Q: The target's only histidine sits in a loop, just ahead of a proline and two leucines that lie in a helix. The protein is a bacterial polymerase nucleotidyl transferase domain-containing protein, and the binder is a nanobody of 113 residues.

Target sequence: MTATLQSVTDKVLPVLKEAGVTKSSLFGSYVRGDYRKDSDVDILVELPKGNSLLDLVRLEKKLEKALGKRVDLLTYNSVHPLLKDYISKDQLQIL

Starting nanobody: DVQLVESGGGLVQPGGSLRLSCAASESIFSYYNMAWYRQGPGEQRELVAVILYNGNADYADSVKGRFTISRDNAKNMVYLLMSNLRPEDTAVYYCNRQTSGPWGQGTQVTVSS

Predicted complex (target, then binder):
């Protein structure tokens, strides 16, 4: 894991654990290494049972504050099946 | 990038109804989860409703039972049907991908007593 990925992971994990998330991955440009300074940090999570779709958006805001960057937060169930193959090629499980 | 154009706003009396529309420019629209936000005068933008690619939806407590989000993936459209409108619903309404911008110009809804 690169120093940049470790730094992102170190900031993300406490927020995810506090929210009760037990499964999460990074994907996209940060995993590929072709990110720009203004690139979104792409994160997959499995929400705890009982969480709403609004809880997903609220968690994204918390992650943005923790990272100081824009975050694109998706659940494994909220990704269209055709996009799942695209995402899985560059996925790195962090939790 | 997806471009989104909001429309359908207007001036209505309390208790009235409006249907907002959001037209997407991207042919892969059906893969995205979409949301409506609103921003009242001097207020921060707030999330109103979310709809997943498969049609599952959720709402802010302030609008549950009054607003309905829907989508037509064949037409690349998202809608917000607003019923029983109140003065506090006055805002500029924006649609967007669930999580990130850029933002469009929005559509103004004014509920005047």
């Amino acid at each position: 894991m690169t120093a940049t990925l470790q730094s992102v992971t170190d900031k993300v994990l406490p927020v995810l654990k506090e929210a009760g998330v037990t499964k999460s991955s990074l994907f996209g440009s940060y995993v590929r290494g072709d990110y720009r300074k203004d690139s979104d940090v792409d994160i997959l999570v499995e929400l705890p049972k009982g969480n709403s779709l609004l809880d997903l958006v609220r968690l994204e805001k918390k992650l943005e504050k923790a990272l100081g960057k824009r975050v694109d937060l998706l659940t494994y169930n909220s990704v269209h099946p055709l996009l799942k193959d695209y995402i899985s090629k560059d996925q790195l499980q962090i939790l | 990038d997806v471009q989104l154009v909001e429309s359908g706003g207007g001036l209505v009396q309390p208790g009235g109804s409006l249907r907002l529309s959001c037209a997407a420019s991207e042919s892969i629209f059906s893969y995205y989860n979409m949301a409506w936000y609103r921003q009242g005068p001097g207020e921060q933008r707030e999330l109103v409703a979310v709809i997943l690619y498969n049609g599952n939806a959720d709402y802010a407590d302030s609008v549950k039972g009054r607003f309905t989000i829907s989508r037509d993936n064949a037409k690349n459209m998202v809608y917000l049907l607003m019923s029983n409108l109140r003065p506090e619903d006055t805002a500029v309404y924006y649609c967007n991908r669930q999580t990130s911008g850029p933002w469009g110009q929005g559509t103004q809804v004014t509920v005047s007593s």

How should I read what follows?

A: Every structure and every effect on binding is computed, not measured. Numbering runs sequentially along each chain, with no antibody scheme. Each round makes substitutions in the nanobody and is compared with the working design, the best so far. Initially that is the starting sequence, which has no reliable pose on the target.

Q: What is the expected outcome of L52→R/T99→N, in CDR2 and CDR3?

A: Binding is likely impaired, so the starting sequence stays. Neither version docks convincingly, leaving no contacts to explain the result or to separate the two substitutions.

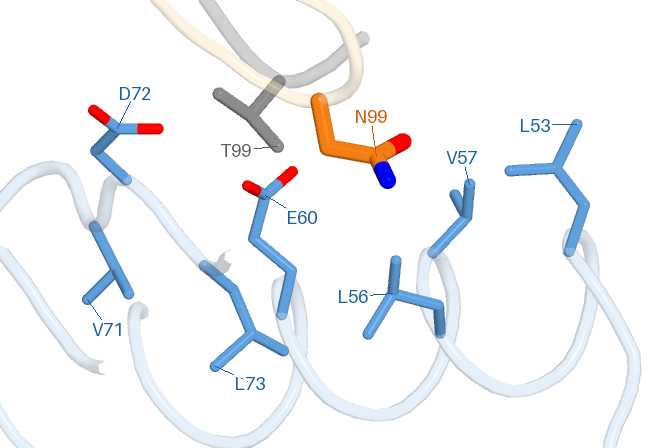
T99→N near target E60, V71 and D72, with the old side chain gray, the new one orange and target residues blue. Here and below, any dashes link polar atoms that lie close in one sampled model; the text follows the consensus of the predictions, so the two can differ.

Q: Does D58→R, in CDR2, make a better or a worse binder?

A: A worse one, by prediction, and it is dropped. It reverses a charge, but with no dependable pose before or after, the cause is unclear.

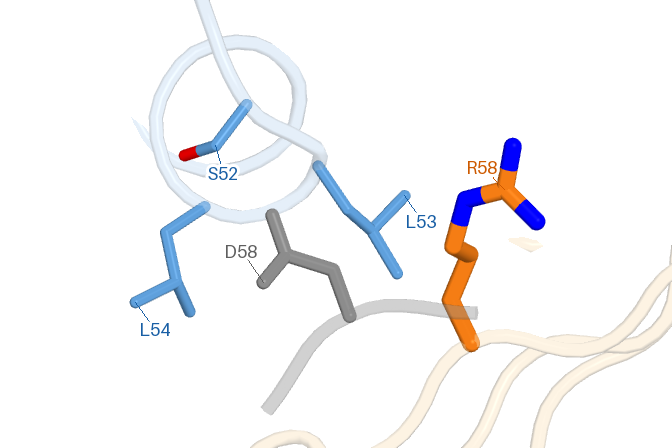
D58→R beside target S52, L53 and L54.

Q: What does Q98→M, in CDR3, do to affinity?

A: It raises predicted affinity and becomes the working design. A credible pose appears, with M98 resting against L56 and V57 on a target helix. Trading a polar amide for a flexible, nonpolar side chain plausibly gives the loop a foothold on those hydrophobic residues.

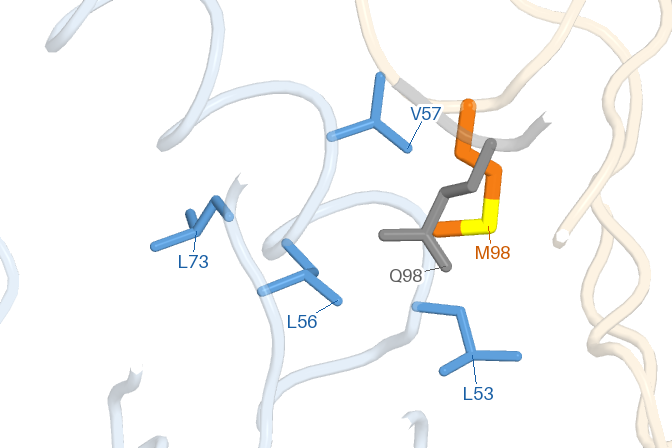
Q98→M with target L53, L56, V57 and L73.

Q: What is the outlook for T99→P, next door?

A: Binding is likely impaired, and T99 stays. The threonine lies against D72 on a target strand, whereas the proline variant has no trustworthy pose. Proline restricts the backbone and lacks an amide hydrogen, which may not suit the loop as it sits here.

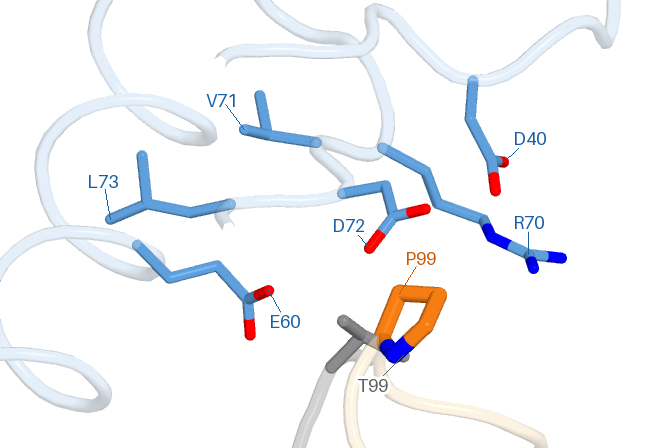
T99→P near target D40, R70, V71 and D72.

Q: Is the binder better or worse with Y53→F/Y59→I, both in CDR2?

A: Neither; it is predicted to stay comparable, and the pair is not adopted. Y53 lies along target S78, V79, H80 and P81 and hydrogen-bonds to the V79 backbone. Phenylalanine keeps the packing without that bond, suggesting that the ring matters more than the hydroxyl. Position 59 only grazes target L54 either way, and binder D58 loses its contact with that leucine.

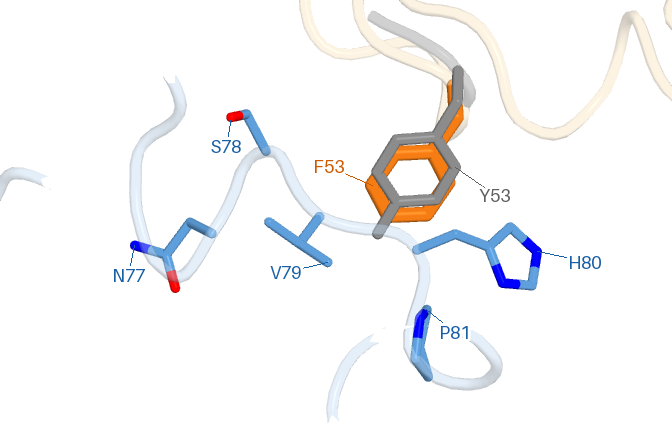
Y53→F against target S78, V79, H80 and P81.

Q: How does N54→K, in CDR2, affect affinity?

A: It lowers predicted affinity sharply and is discarded. N54 has no consistent contact with the target, yet with lysine the pose becomes unreliable. Lost contacts cannot explain that; the asparagine may help shape the loop.

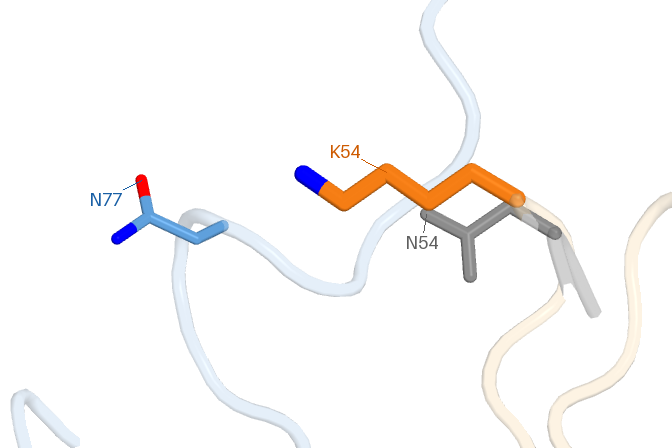
N54→K near target N77.

Q: What should we expect from S100→N, in CDR3?

A: Likely comparable binding, so S100 stays. Serine hydrogen-bonds to target K61 and E64, while asparagine leans on R70 instead. Binder T99 gains a hydrogen bond to target D72, and Y53 loses its bond to the V79 backbone. The exchanges appear to cancel.

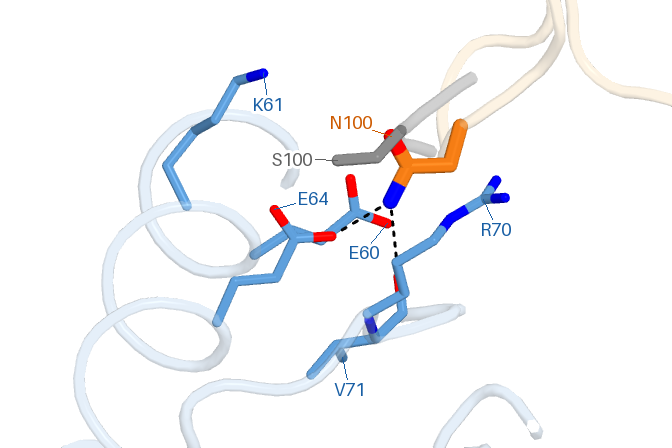
S100→N among target K61, E64 and R70.

Q: Do Y31→M/L52→Q, in CDR1 and CDR2, give a better or a worse binder?

A: A better one in the models, and both enter the working design. M31 covers target H80 and L82 as the tyrosine did. Q52 keeps leucine's packing on target L53 and turns a simple contact with S78 into a hydrogen bond, which suits a spot where nonpolar and polar surfaces meet. Binder V50 gains contact with target V57, while the hydrogen bonds from Y53 to V79 and from S100 to K61 disappear. Neither substitution can be credited alone.

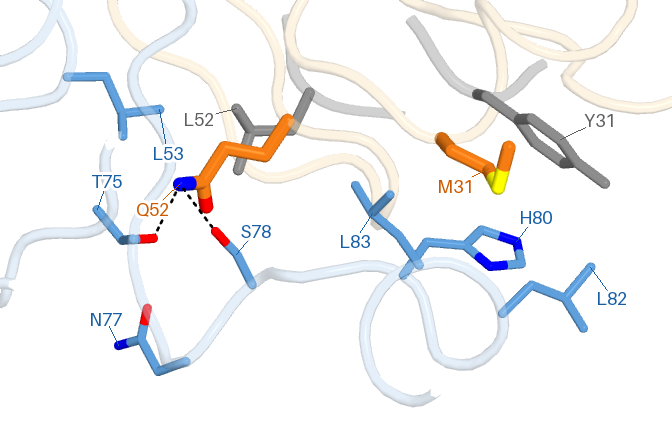
Y31→M/L52→Q with target L53, S78, H80 and L82.

Q: What happens to affinity with Q52→F?

A: Predicted affinity falls steeply, and Q52 stays. Glutamine touches target L53 and bonds to S78, but phenylalanine leaves no convincing pose. The ring cannot make that hydrogen bond and is probably too bulky for the space.

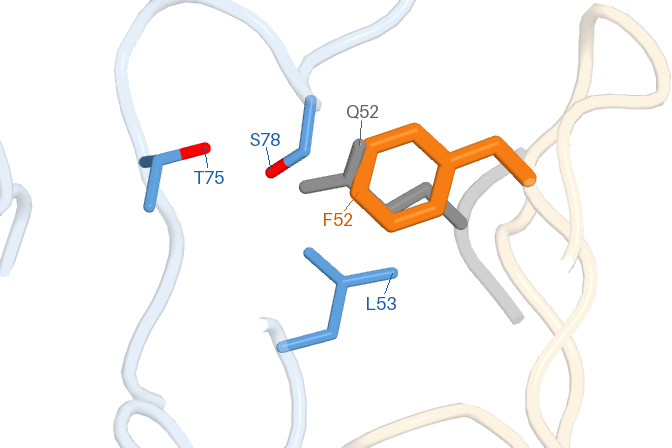
Q52→F near target L53, T75 and S78.

Q: What is the forecast for T99→K?

A: Binding is likely impaired, so it is set aside. In the working design, T99 now sits on target V57 and E60, bonding to E60 through its backbone and also to E64. Lysine leaves that helix to pack on D72 and form a salt bridge with D40. Binder R97 loses its own bridge to D40, and the V50 contact with V57 and the Q52 bond to S78 go too. The new charge pair seems merely to replace an existing one, at a cost elsewhere.

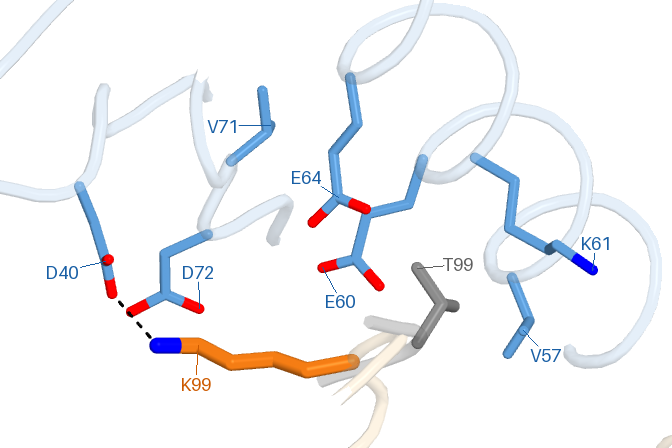
T99→K with target D40, E60, E64 and D72.

Q: Better or worse with M98→N?

A: Better, as predicted binding goes, and N98 is carried forward. By this stage M98 rests on target R70, no longer on L56 and V57. Asparagine only brushes D40, E60, E64, R70, V71 and D72. A small amide may suit these largely charged surroundings better than methionine, though such faint contacts do not establish the reason.

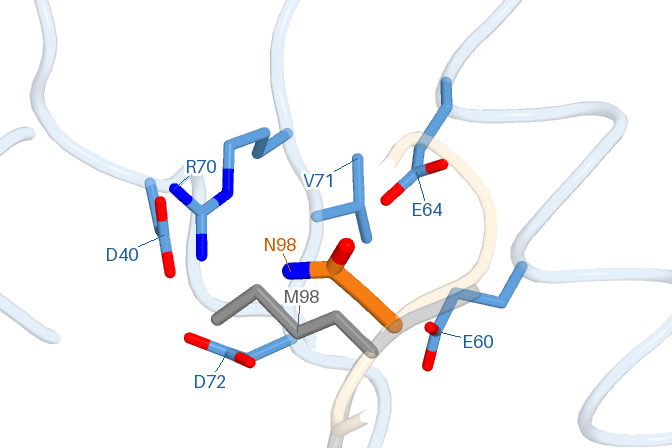
M98→N among target D40, E60, E64, R70, V71 and D72.

Q: What does V50→T, in CDR2, do to affinity?

A: It lowers the computed affinity, and V50 stays. Both residues pack against target L53 and V57 and have nearly the same shape. Threonine replaces a methyl with a hydroxyl, so the likely cost is burying a polar group against hydrophobic side chains.

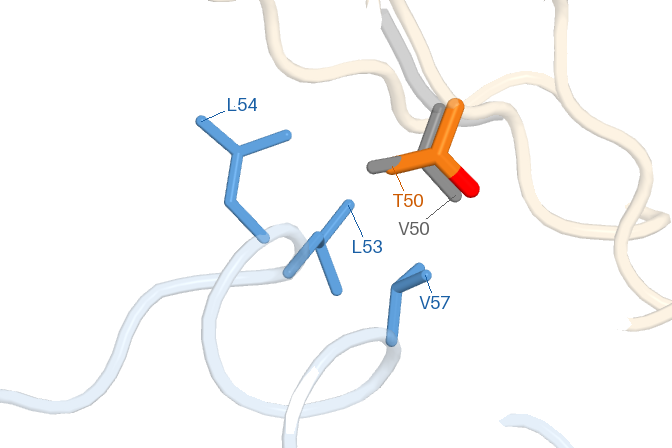
V50→T against target L53, L54 and V57.

Q: What is expected of Y32→N, in CDR1?

A: Binding is likely comparable, and Y32 is retained. Tyrosine lies across target D72 and L74, which the shorter asparagine hardly reaches. CDR2 appears to compensate: Q52 bonds to target T75, and both Q52 and N54 pack on S78. Meanwhile binder M31, Y53 and D58 lose contact with target L82, V79 and L54, respectively.

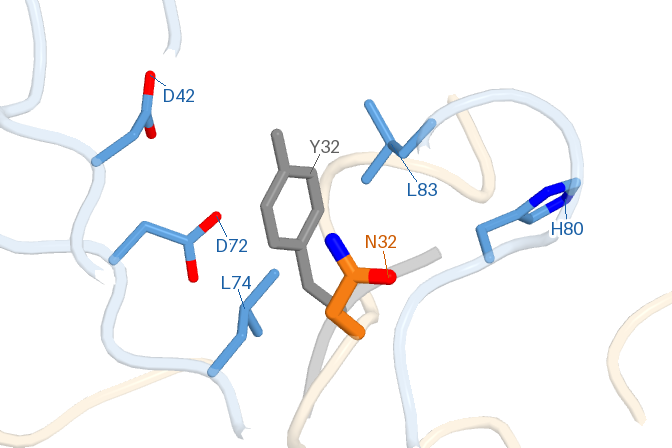
Y32→N near target D72, L74 and L83.

Q: Does Q52→S make the binder better or worse?

A: Worse, by prediction, so glutamine remains. Serine scarcely touches target L53 and makes no bond to S78, and a new backbone hydrogen bond from binder T99 to target E60 does not make up the difference. Polarity alone seems insufficient at position 52; the side chain also needs reach.

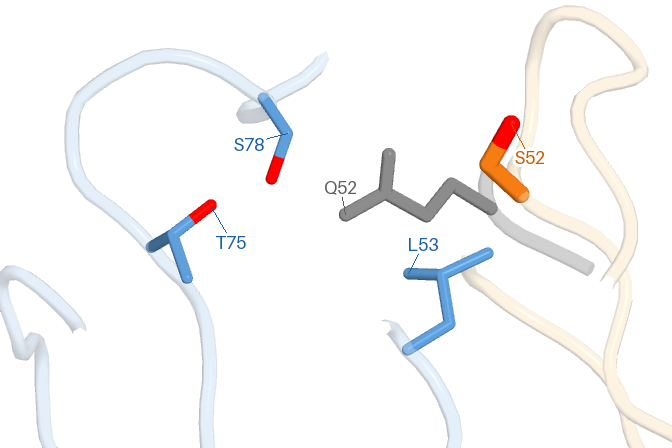
Q52→S near target L53, T75 and S78.

Q: What does T99→P do to affinity in the current working design?

A: It raises predicted affinity and is kept. Here T99 touches target K61 and hydrogen-bonds to E64. Proline gives up that bond but nestles against V57, E60, K61 and E64 along the helix. Binder S100 gains packing on E64, while D58 loses it on L54.

The same substitution fared worse earlier, when T99 lay against D72 and positions 31, 52 and 98 were different. With the loop now facing the helix, a rigid ring plausibly holds a useful shape.

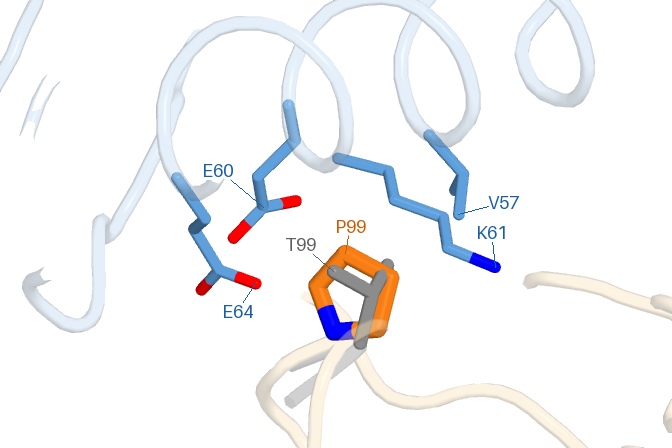
T99→P against target V57, E60, K61 and E64.

Q: What outcome is expected for Q52→D/N98→R?

A: Binding is likely much impaired, and both are rejected. In the working design, N98 now packs on target R70 and hydrogen-bonds to D72 and the V71 backbone. Arginine instead forms salt bridges with E60 and D72 and touches L74, while D52 loses glutamine's hold on L53 and S78.

The pose shifts, bringing P99 onto target F27 and L74 and framework R45 close to the like-charged target R70. Binder Y32 comes off D72 and L74, and N33 loses its bond to the L73 backbone. The new salt bridges apparently cannot pay for all this, though the blame cannot be divided between the substitutions.

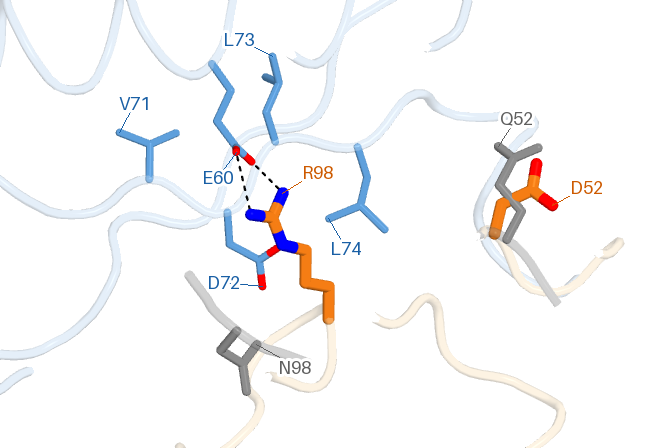
Q52→D/N98→R with target E60, V71, D72 and L74, the old binder laid onto the new pose.

Q: Is N98→Y a change for better or worse?

A: Much worse in the prediction, and N98 stays. Its contacts with target R70, V71 and D72 give way to no reliable pose at all. A large, rigid ring probably cannot fit where the short amide bonds to the strand.

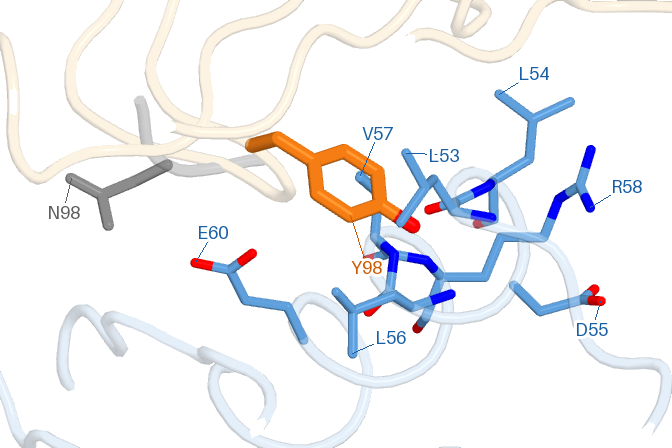
N98→Y near target L56, V57 and E60, the variant laid onto the earlier design's pose.

Q: How does affinity respond to Y53→W/N98→S?

A: It is predicted to drop, so neither is kept. W53 still covers target V79, H80 and P81, and replaces packing on S78 with a hydrogen bond to its backbone. S98 bonds to E64 but abandons R70, V71 and D72. Binder S100 loses its packing on E64, and R97 approaches the like-charged target R70. Losing the strand bonds is a plausible cause, but neither substitution is tested alone.

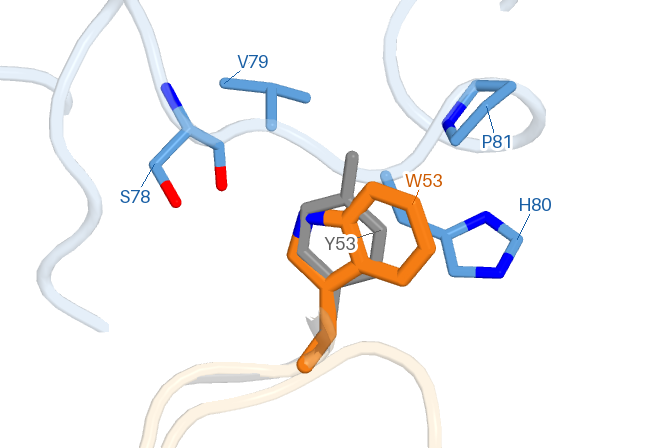
Y53→W against target S78, V79, H80 and P81.

Q: And the expected result of N33→L/Y53→W, in CDR1 and CDR2?

A: Binding is likely impaired, and the working design stands. N33 hydrogen-bonds to the backbone of target L73; leucine's side chain cannot, and packs on V57 instead. W53 again bonds to the S78 backbone and keeps H80 and P81, but not V79. Binder N98 loses its bond to D72, and S100 its packing on E64. Both pairs containing tryptophan fare worse, so it may contribute, but its own effect remains unresolved.

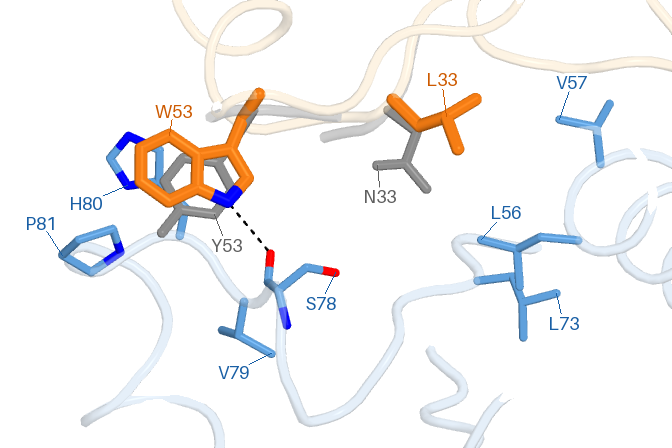
N33→L/Y53→W with target V57, L73, S78, H80 and P81.

Q: Which design is best overall?

A: The one carrying Y31→M/L52→Q/Q98→N/T99→P, with position 98 reached by way of methionine. It is predicted to bind far better than the start, and its interface is modelled with confidence.

Final nanobody: DVQLVESGGGLVQPGGSLRLSCAASESIFSMYNMAWYRQGPGEQRELVAVIQYNGNADYADSVKGRFTISRDNAKNMVYLLMSNLRPEDTAVYYCNRNPSGPWGQGTQVTVSS

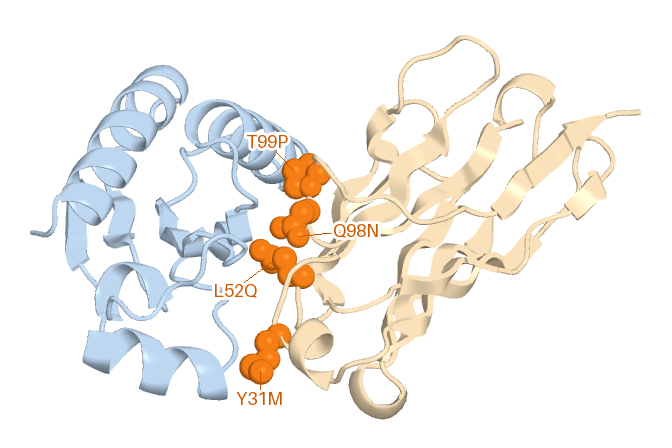
The whole final complex, with the target pale blue, the binder pale orange and side chains that differ from the start as orange spheres.

Q: So what does this target want from a binder?

A: The predictions favor nonpolar cover for its hydrophobic patches and well-placed hydrogen bonds along its strand. Binder V50 and framework L47 cover the patch formed by target L53, L54 and V57, while D58 bonds to the L53 backbone. Around the histidine, M31 meets target H80, L82 and L83, and an aromatic ring at binder 53 lies along S78 to P81. Between these regions, glutamine at 52 has the length and polarity to span target L53 and S78. Y32 covers D72, L74 and L83, but appears replaceable.

At the strand, the models favor short amides: binder N33 bonds to the L73 backbone, and N98 to D72 and the V71 backbone. R97 supplies the positive charge for target D40 and D72. P99 fits the helix from V57 to E64, though only in the later loop setting, and S100 bonds to E64.

They disfavor a hydroxyl at binder 50, a ring or a very short side chain at 52, tyrosine at 98, and lysine at 54 or 99. Both variants that form new salt bridges lose established contacts and are predicted to bind less well, so fit appears to matter more here than added charge.